The target is a protein kinase domain-containing protein from Bacillaceae, and the sequence shown may be just one domain of it.

Target sequence: MDHYRHQSTDMIVSNAKKILGLEYKVIGYGVFRVVFDLNNGYVLKVAIRRQGLDCNATEVHLYRNCSQDLRKHLCPVKAFGHGWMIMEKMSQQVPDDLDHRKKISALIKEFRENGIRPGDLNPENLALSNDGDIIIIDYGHFNRNV

The site is a largely hydrophobic surface of strands, bordered by helices and loops that also carry basic side chains. The binder is an 84-residue minibinder.

Starting binder: MVKVFIVKLLDKDGNLYIMLPPFDEDANGEIQETLYFVVENGKLRRLTPEEIDELYDNPDVKIVALKQVEISPEEFEAYKKIKS

Structure prediction before any mutation:
């Protein structure tokens, strides 16, 4: 039990000075943000450039504001703040066969019909849900309707 | 207890920055306050909004450390009181 500890700013500095290295594995590194595996079913996306802030904001906005029919295809956003966000980790690969390629094409069309331009959907940006739905795990580059 | 990440950022000139994203498992879609500091003479100074903007415009900034810690709510409030 932590008895009435009144921590000083010196504790913050002491902790900061002791942190030498990454506790978490990097599972994605881009020009604008870095993605860390938190080993608890979530990933942490940390922006390192202004465009990474925009990518995080796009993912938060789309997940919170699109229709339920589209949202079921977006990897859930768990938490966020300026410069960072936490998203569910989804790692079931989409099979590379004709049926799934057709589903991906239909998904792109569905987003476009709803005014959202998804760009390229590379396999590394996709996962398969337990229900067999294709889930987009990186949608920071989608163009939002605002 | 409050779970926070401590993210250490370094620029080309050797300036060391601390980004403190709290993670509240119960926040459930609410935006959470992020604290930004620079280490000066062994102490933390709070970044101004302009300095935060400059940090994200700096192409030489790298993440060099990340760790999660648990701190008391009283300690977290103390971090919020650190001034520029």
């Amino acid at each position: 039990m932590d008895h009435y500890r009144h921590q000083s700013t010196d504790m913050i500095v002491s902790n900061a000075k002791k942190i030498l290295g990454l506790e978490y594995k990097v599972i994605g590194y881009g020009v604008f943000r870095v993605v860390f595996d938190l080993n608890n079913g979530y990933v942490l996306k940390v922006a390192i450039r202004r465009q990474g802030l925009d990518c995080n904001a796009t993912e938060v906005h789309l997940y919170r504001n699109c229709s339920q029919d589209l949202r079921k295809h977006l990897c859930p956003v768990k938490a966020f703040g300026h410069g960072w966000m936490i998203m569910e980790k989804m790692s079931q690969q989409v099979p590379d066969d004709l049926d799934h390629r057709k589903k991906i094409s239909a998904l792109i069309k569905e987003f476009r019909e709803n005014g959202i331009r998804p760009g390229d959907l590379n396999p590394e940006n996709l996962a398969l849900s337990n229900d067999g739905d294709i889930i987009i795990i990186d949608y920071g580059h989608f163009n939002r309707n605002v | 207890m409050v779970k926070v990440f401590i993210v250490k950022l370094l620029d080309k000139d050797g300036n060391l920055y601390i980004m403190l994203p709290p993670f509240d498992e119960d926040a459930n879609g609410e935006i959470q306050e992020t604290l930004y500091f620079v280490v000066e003479n062994g102490k933390l100074r709070r970044l101004t909004p302009e300095e935060i903007d400059e940090l994200y415009d700096n192409p030489d900034v790298k993440i060099v450390a990340l760790k999660q810690v648990e701190i008391s709510p009283e300690e977290f409030e103390a971090y919020k009181k650190i001034k520029s």

All structures and outcomes here are computational predictions, not experimental measurements. Each round mutates the best binder so far, called the reference, and the variant is compared with it.

## Round 1: Position 28

Binder Asn28 sits in a loop and makes no steady contact with the target. What happens with leucine in place of Asn28?

Result: The modelled interface improves, and this design becomes the reference. Leu28 rests against the target's Lys78, probably giving the hydrocarbon part of that lysine a nonpolar partner.

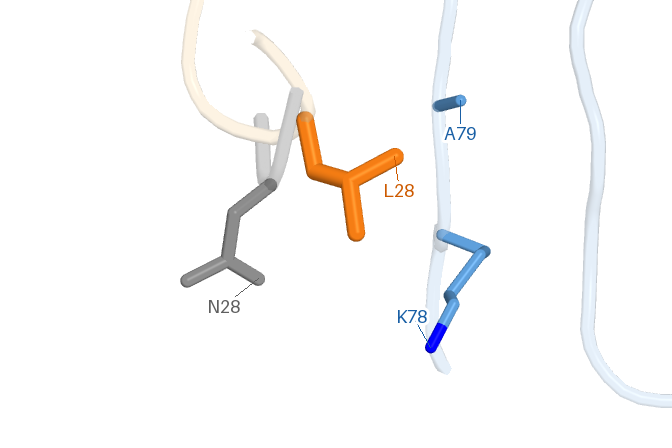
Leucine in place of Asn28 near target Lys78 and Ala79, with the old side chain gray, the new one orange and target residues blue. Each close-up shows one of several predicted models, with close polar atoms joined by dashes; the description keeps to bonds found in a majority of the models.

## Round 2: Positions 20, 42 and 78

Binder Leu20 (strand 2), Gly42 (a loop) and Ala78 (helix 2) only graze target Ile12, Val13 and Ser8, respectively. What follows from serine in place of Leu20, glutamine in place of Gly42 and valine in place of Ala78?

Result: The modelled interaction gets much weaker. Ser20 meets target Trp84, Gln42 brushes Lys17 and Val78 contacts Ile12, but the binder shifts and its Met19 loses target Val46, Gly83 and Trp84. No single mutation can be blamed.

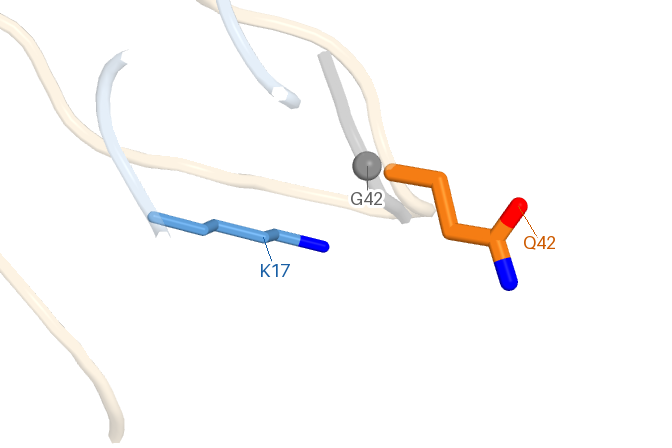
Glutamine in place of Gly42, with target Lys17.

## Round 3: Position 21

Pro21, in binder strand 2, lies against target Trp84. How does threonine in place of Pro21 fare?

Result: It is strongly disfavored by the calculation. Thr21 still touches Trp84, but binder Met19, Phe23 and Tyr56 lose target Val46, Ala79 and Ile48, respectively. A hydroxyl may suit this hydrophobic patch poorly.

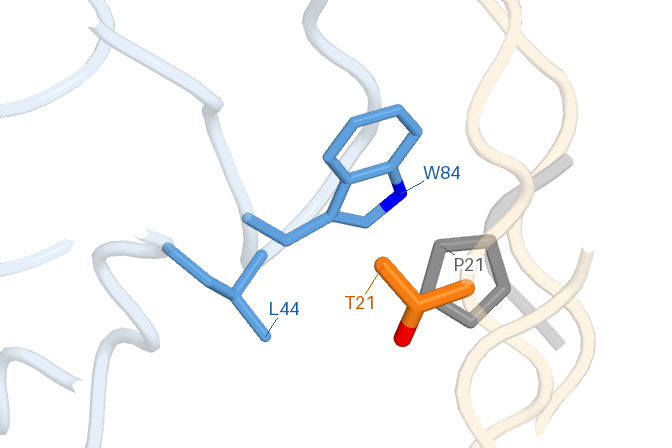
Threonine in place of Pro21, with target Leu44 and Trp84.

## Round 4: Position 21

What about isoleucine in place of Pro21, facing the same target tryptophan?

Result: The modelled interface is about as good as before, and the reference stays. Ile21 keeps the contact with Trp84, though binder Met19 loses it. Isoleucine branches like threonine but has no hydroxyl, which points to polarity as threonine's problem.

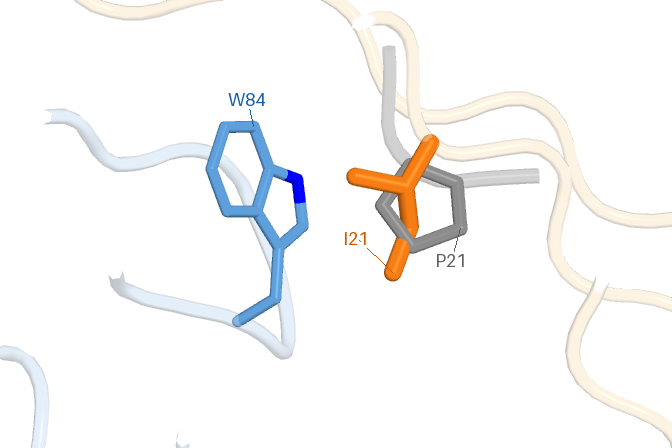
Isoleucine in place of Pro21, with target Trp84.

## Round 5: Position 75

Glu75, in binder helix 2, lightly brushes target Met11 and Ile12. What does phenylalanine in place of Glu75 do?

Result: The variant is a poorer predicted binder. Phe75 finds no lasting partner on the target, so the mutation may simply leave a hydrophobic ring exposed.

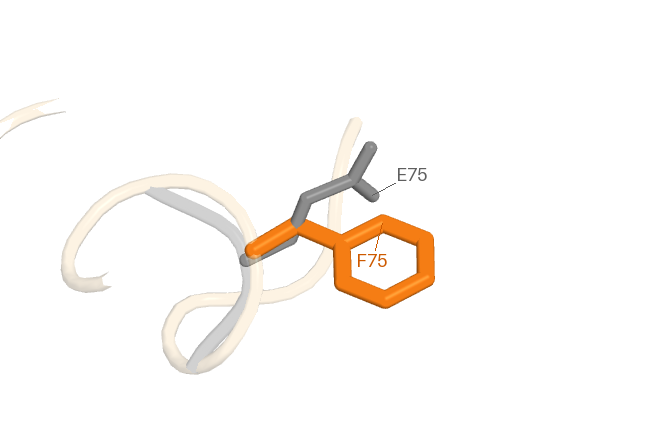
Phenylalanine in place of Glu75, with the old binder laid onto the new pose and no target residue near enough to draw.

## Round 6: Position 56

Tyr56, in binder helix 1, contacts target Ala47, Ile48, Arg49, Leu53 and His82, and forms a backbone hydrogen bond with Arg50. What is the effect of serine in place of Tyr56?

Result: The modelled interface deteriorates. Ser56 touches Arg50 and keeps the backbone bond, but the ring's other contacts vanish. Serine is probably too small to fill the space.

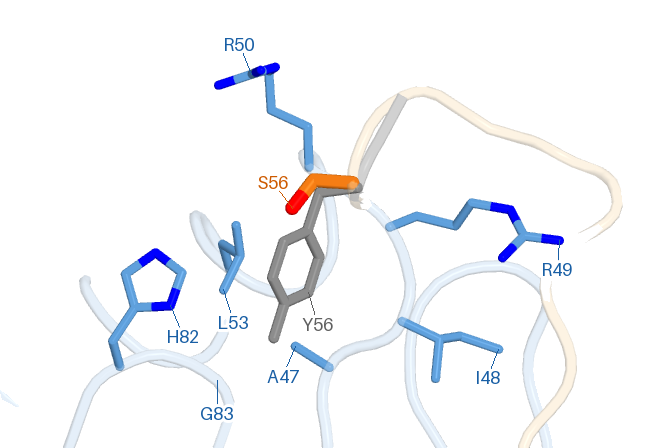
Serine in place of Tyr56, with target Ala47 to Arg50, Leu53 and His82.

## Round 7: Positions 31, 56 and 79

Binder loop residue Ile31 touches target Phe80, Tyr56 lies against target Ala47 to Arg50, Leu53 and His82, and Tyr79 in helix 2 meets target Ile12. What comes of phenylalanine in place of Ile31, glutamate in place of Tyr56 and isoleucine in place of Tyr79?

Result: Predicted binding is much weaker, and the binder shifts. Phe31 spans target Phe80 to His82, and Ile79 keeps Ile12. Glu56 touches Leu53 and hydrogen-bonds to His82 but loses Ala47 through Arg50. That loss is a plausible cause, though it is not isolated.

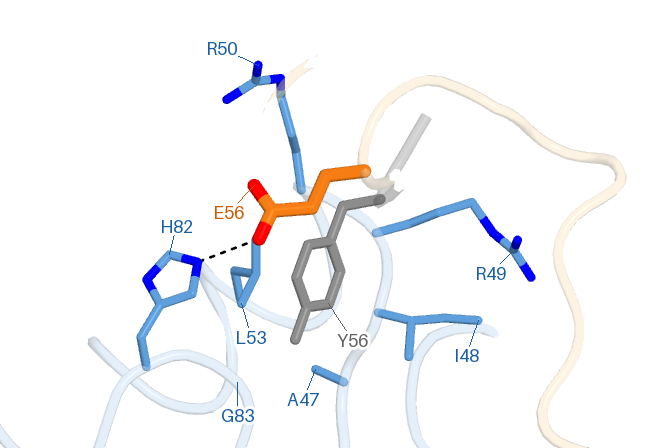
Glutamate in place of Tyr56, with target Ala47 to Arg50, Leu53 and His82.

## Round 8: Position 66

Leu66, in binder strand 5, nestles against target Tyr24, Phe36 and Leu44, while its backbone bonds to Gly21 and Glu23. How does tyrosine in place of Leu66 compare?

Result: The modelled interface deteriorates sharply. The binder moves, so that Tyr66 touches target Lys25, Ile27 and Phe36 and its backbone pairs with Lys25 instead. Binder Phe5 also loses target Tyr24. The ring seems too bulky for leucine's niche.

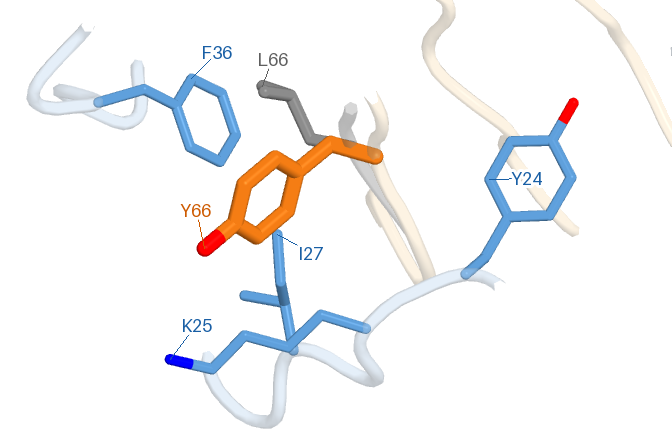
Tyrosine in place of Leu66, with target Tyr24, Lys25, Ile27 and Phe36 and the old binder laid onto the new pose.

## Round 9: Positions 30, 56 and 79

Binder loop residue Glu30 skims target Phe80, Tyr56 covers the patch around target Ile48, and Tyr79 touches target Ile12. What happens with serine in place of Glu30, glutamate in place of Tyr56 and isoleucine in place of Tyr79?

Result: The calculation strongly disfavors this variant and cannot place it reliably, so there are no contacts to interpret. The two tyrosine replacements shared with round 7 are suspects, but cannot be separated.

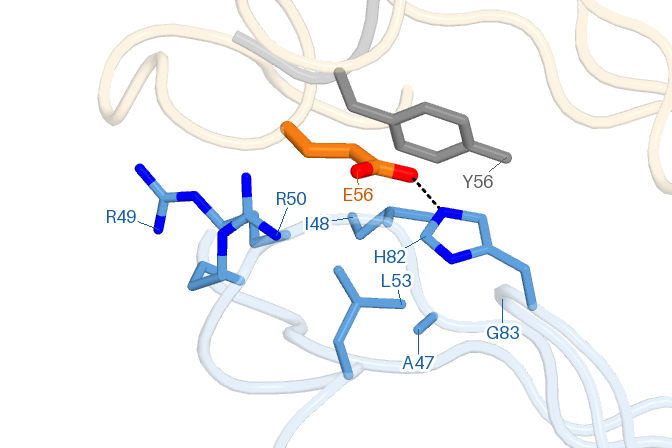
Glutamate in place of Tyr56, with target Ala47 to Arg50, Leu53 and His82.

## Round 10: Positions 56, 57 and 61

Next to binder Tyr56 and its broad footprint, Asp57 forms a salt bridge with target Arg50, and loop residue Val61 makes a backbone hydrogen bond to target Arg49. What results from leucine in place of Tyr56, glutamine in place of Asp57 and tyrosine in place of Val61?

Result: This is a far poorer predicted binder, in a shifted position. Leu56 retains only target Leu53 and the backbone bond to Arg50, Gln57 touches Arg50 without a salt bridge, and Tyr61 has no stable contact. Lost packing and lost charge pairing may both contribute.

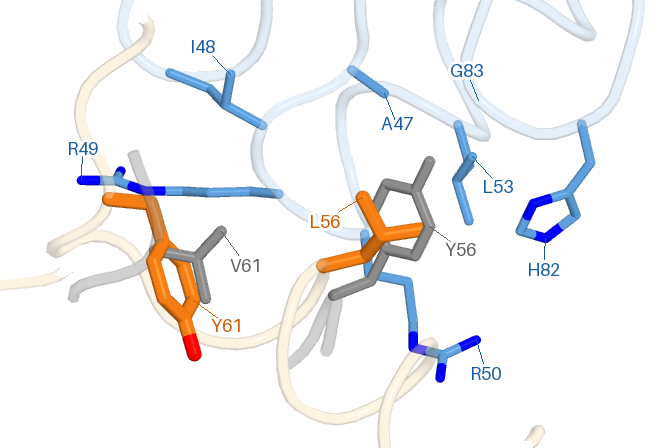
Leucine in place of Tyr56 and tyrosine in place of Val61, with target Ala47 to Arg50, Leu53 and His82.

## Round 11: Positions 28, 36 and 66

Binder Leu28 touches target Lys78, Tyr36 in strand 3 hydrogen-bonds to target His82, and Leu66 sits against target Tyr24, Phe36 and Leu44. What about alanine in place of Leu28, serine in place of Tyr36 and lysine in place of Leu66?

Result: The combination is heavily disfavored by the calculation, which finds no dependable binding arrangement. Two contacting side chains shrink and a charge enters a hydrophobic niche, and any of these could be responsible.

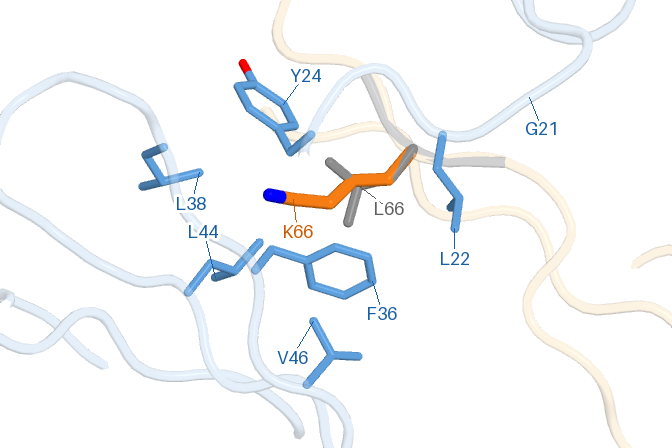
Lysine in place of Leu66, laid onto the earlier design's pose, with target residues including Tyr24, Phe36 and Leu44.

## Round 12: Position 56

Binder Tyr56 reaches from target Ala47 to His82. How does methionine in place of Tyr56 do?

Result: The modelled interaction gets weaker. Met56 keeps target Ile48, Arg49, Leu53 and the backbone bond to Arg50, but misses Ala47 and His82. Together with serine's result, this suggests that the patch needs the breadth of a ring.

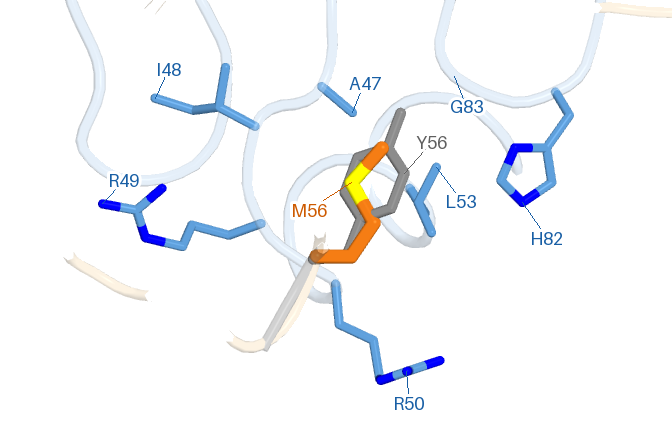
Methionine in place of Tyr56, with target Ala47 to Arg50, Leu53 and His82.

## Round 13: Position 64

Val64, in binder strand 5, makes only glancing contact with target Leu20, Gly21 and Leu22. What changes with isoleucine in place of Val64?

Result: Predicted binding is essentially unchanged, and the mutation is not kept. Ile64 has no persistent target contact, so its extra carbon apparently adds nothing.

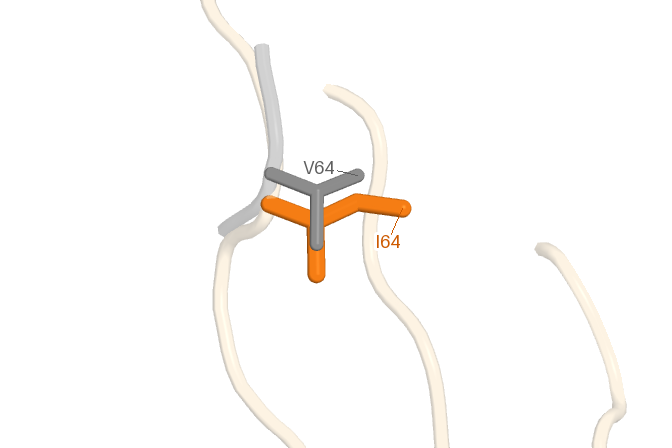
Isoleucine in place of Val64, with no target residue near enough to draw.

## Round 14: Position 21

Binder Pro21 still lies against target Trp84. What is the outcome of glutamine in place of Pro21?

Result: The modelled interface deteriorates greatly. Gln21 touches Trp84 while binder Met19 loses it, but isoleucine caused the same loss harmlessly. As with threonine, a polar group on a hydrophobic patch is the likelier explanation.

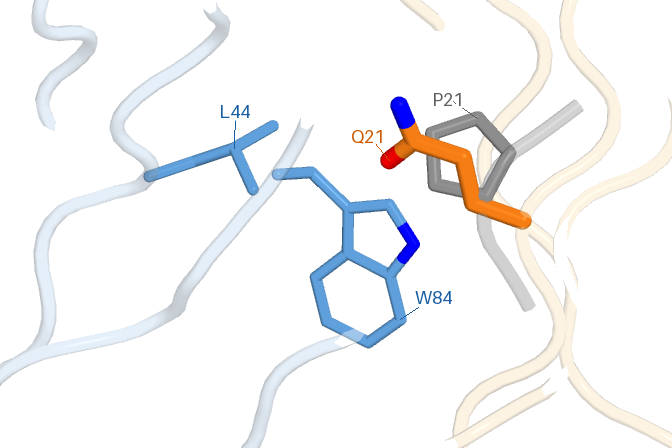
Glutamine in place of Pro21, with target Leu44 and Trp84.

## Round 15: Positions 21, 58 and 68

Binder Pro21 contacts target Trp84, while Asn58 (a loop) and Gln68 (strand 5) just brush target Arg49 and Tyr24, respectively. What follows from phenylalanine in place of Pro21, aspartate in place of Asn58 and glutamate in place of Gln68?

Result: The variant is a better predicted binder and becomes the reference. Phe21 spans target Leu44 and Trp84, Asp58 makes a backbone hydrogen bond to Arg49, and Glu68 both lies against Tyr24 and hydrogen-bonds to it. Binder Phe23 gains target Tyr42, while Phe5 loses Leu44 and Met19 loses Trp84. Each mutation adds a plausible benefit, but none is tested alone.

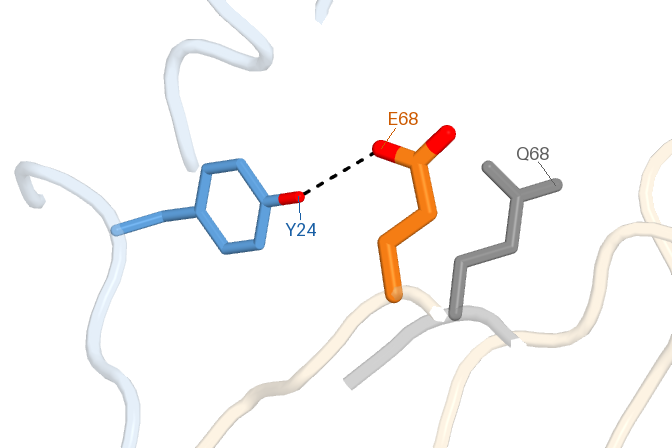
Glutamate in place of Gln68, with target Tyr24.

## Round 16: Position 31

Binder Ile31 now touches target Phe80 and Gly81. What does glutamate in place of Ile31 bring?

Result: The calculation has no clear preference, so the reference stands. The binder shifts and Glu31 keeps only Phe80. This loop position may be exposed enough to tolerate a charge.

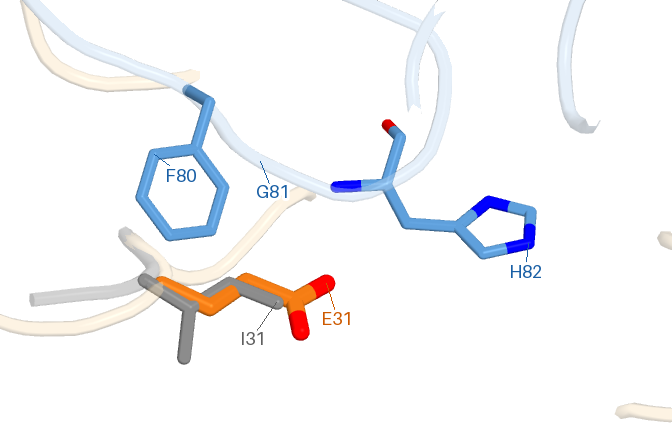
Glutamate in place of Ile31, with target Phe80, Gly81 and His82.

## Round 17: Position 67

Lys67, in binder strand 5, leans on target Ile19. How does arginine in place of Lys67 fare?

Result: The modelled interaction holds about level, and lysine stays. The binder shifts and Arg67 only skims target Leu20, suggesting that the lysine's contact with Ile19 matters little.

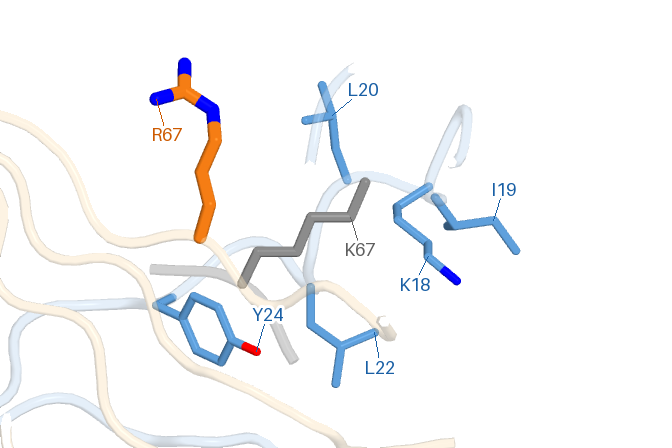
Arginine in place of Lys67, with target Lys18, Ile19, Leu20, Leu22 and Tyr24.

## Round 18: Positions 8, 53 and 75

Binder Lys8, in strand 1, has no steady target contact in the reference. Asp53, in helix 1, forms a salt bridge and a backbone hydrogen bond with target Arg50, and Glu75 hydrogen-bonds to target Asn15. What happens with alanine in place of Lys8, lysine in place of Asp53 and valine in place of Glu75?

Result: The modelled interface deteriorates, and the binder shifts. Lys53 touches Arg50 without either bond, while Ala8 and Val75 have no regular partners. Placing like charges together and losing the bond to Asn15 could both hurt, but their shares are unknown.

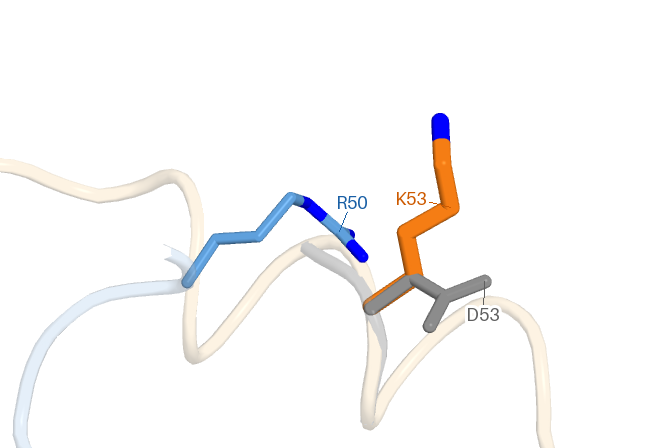
Lysine in place of Asp53, with target Arg50 and the old binder laid onto the new pose.

## The design and its target

The best design comes from round 15 and carries Phe21, Leu28, Asp58 and Glu68. It is a better predicted binder than the starting design, and its interface is modelled with confidence.

Final binder: MVKVFIVKLLDKDGNLYIMLFPFDEDALGEIQETLYFVVENGKLRRLTPEEIDELYDDPDVKIVALKEVEISPEEFEAYKKIKS

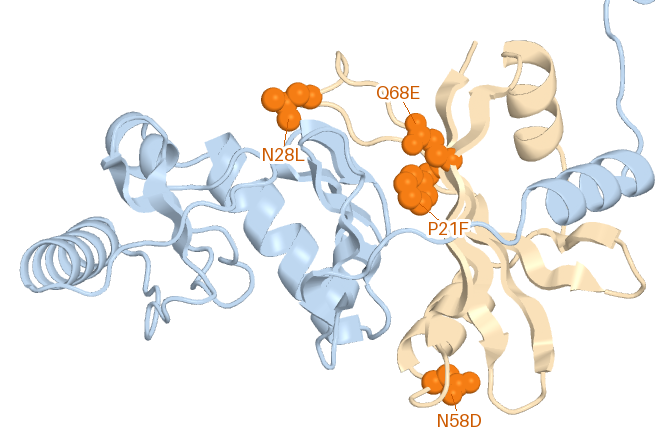
The whole final complex, with the target pale blue, the binder pale orange and side chains that differ from the start as orange spheres.

The predictions favor hydrophobic side chains fitted to the target's strands. Binder position 21 needs a nonpolar residue against target Trp84: proline and isoleucine serve about equally, and phenylalanine belongs to the best combination. Leucine suits position 66, against target Tyr24, Phe36 and Leu44, and position 28, against target Lys78. Tyrosine is the preferred residue at 56, between target Ile48, Leu53 and His82.

Around this packing, the favored design has aspartates at 53 and 57 paired with target Arg50, Tyr36 bonded to target His82, and glutamates at 68 and 75 bonded to target Tyr24 and Asn15. The support for these bonds comes from combined mutations and is less certain. Binder positions 64 and 67 tolerate the replacements tried, and position 31 accepts glutamate.

The calculations argue against polar side chains at binder position 21, smaller ones at 56, a bulky ring at 66, phenylalanine at 75 and, more tentatively, a positive charge facing target Arg50.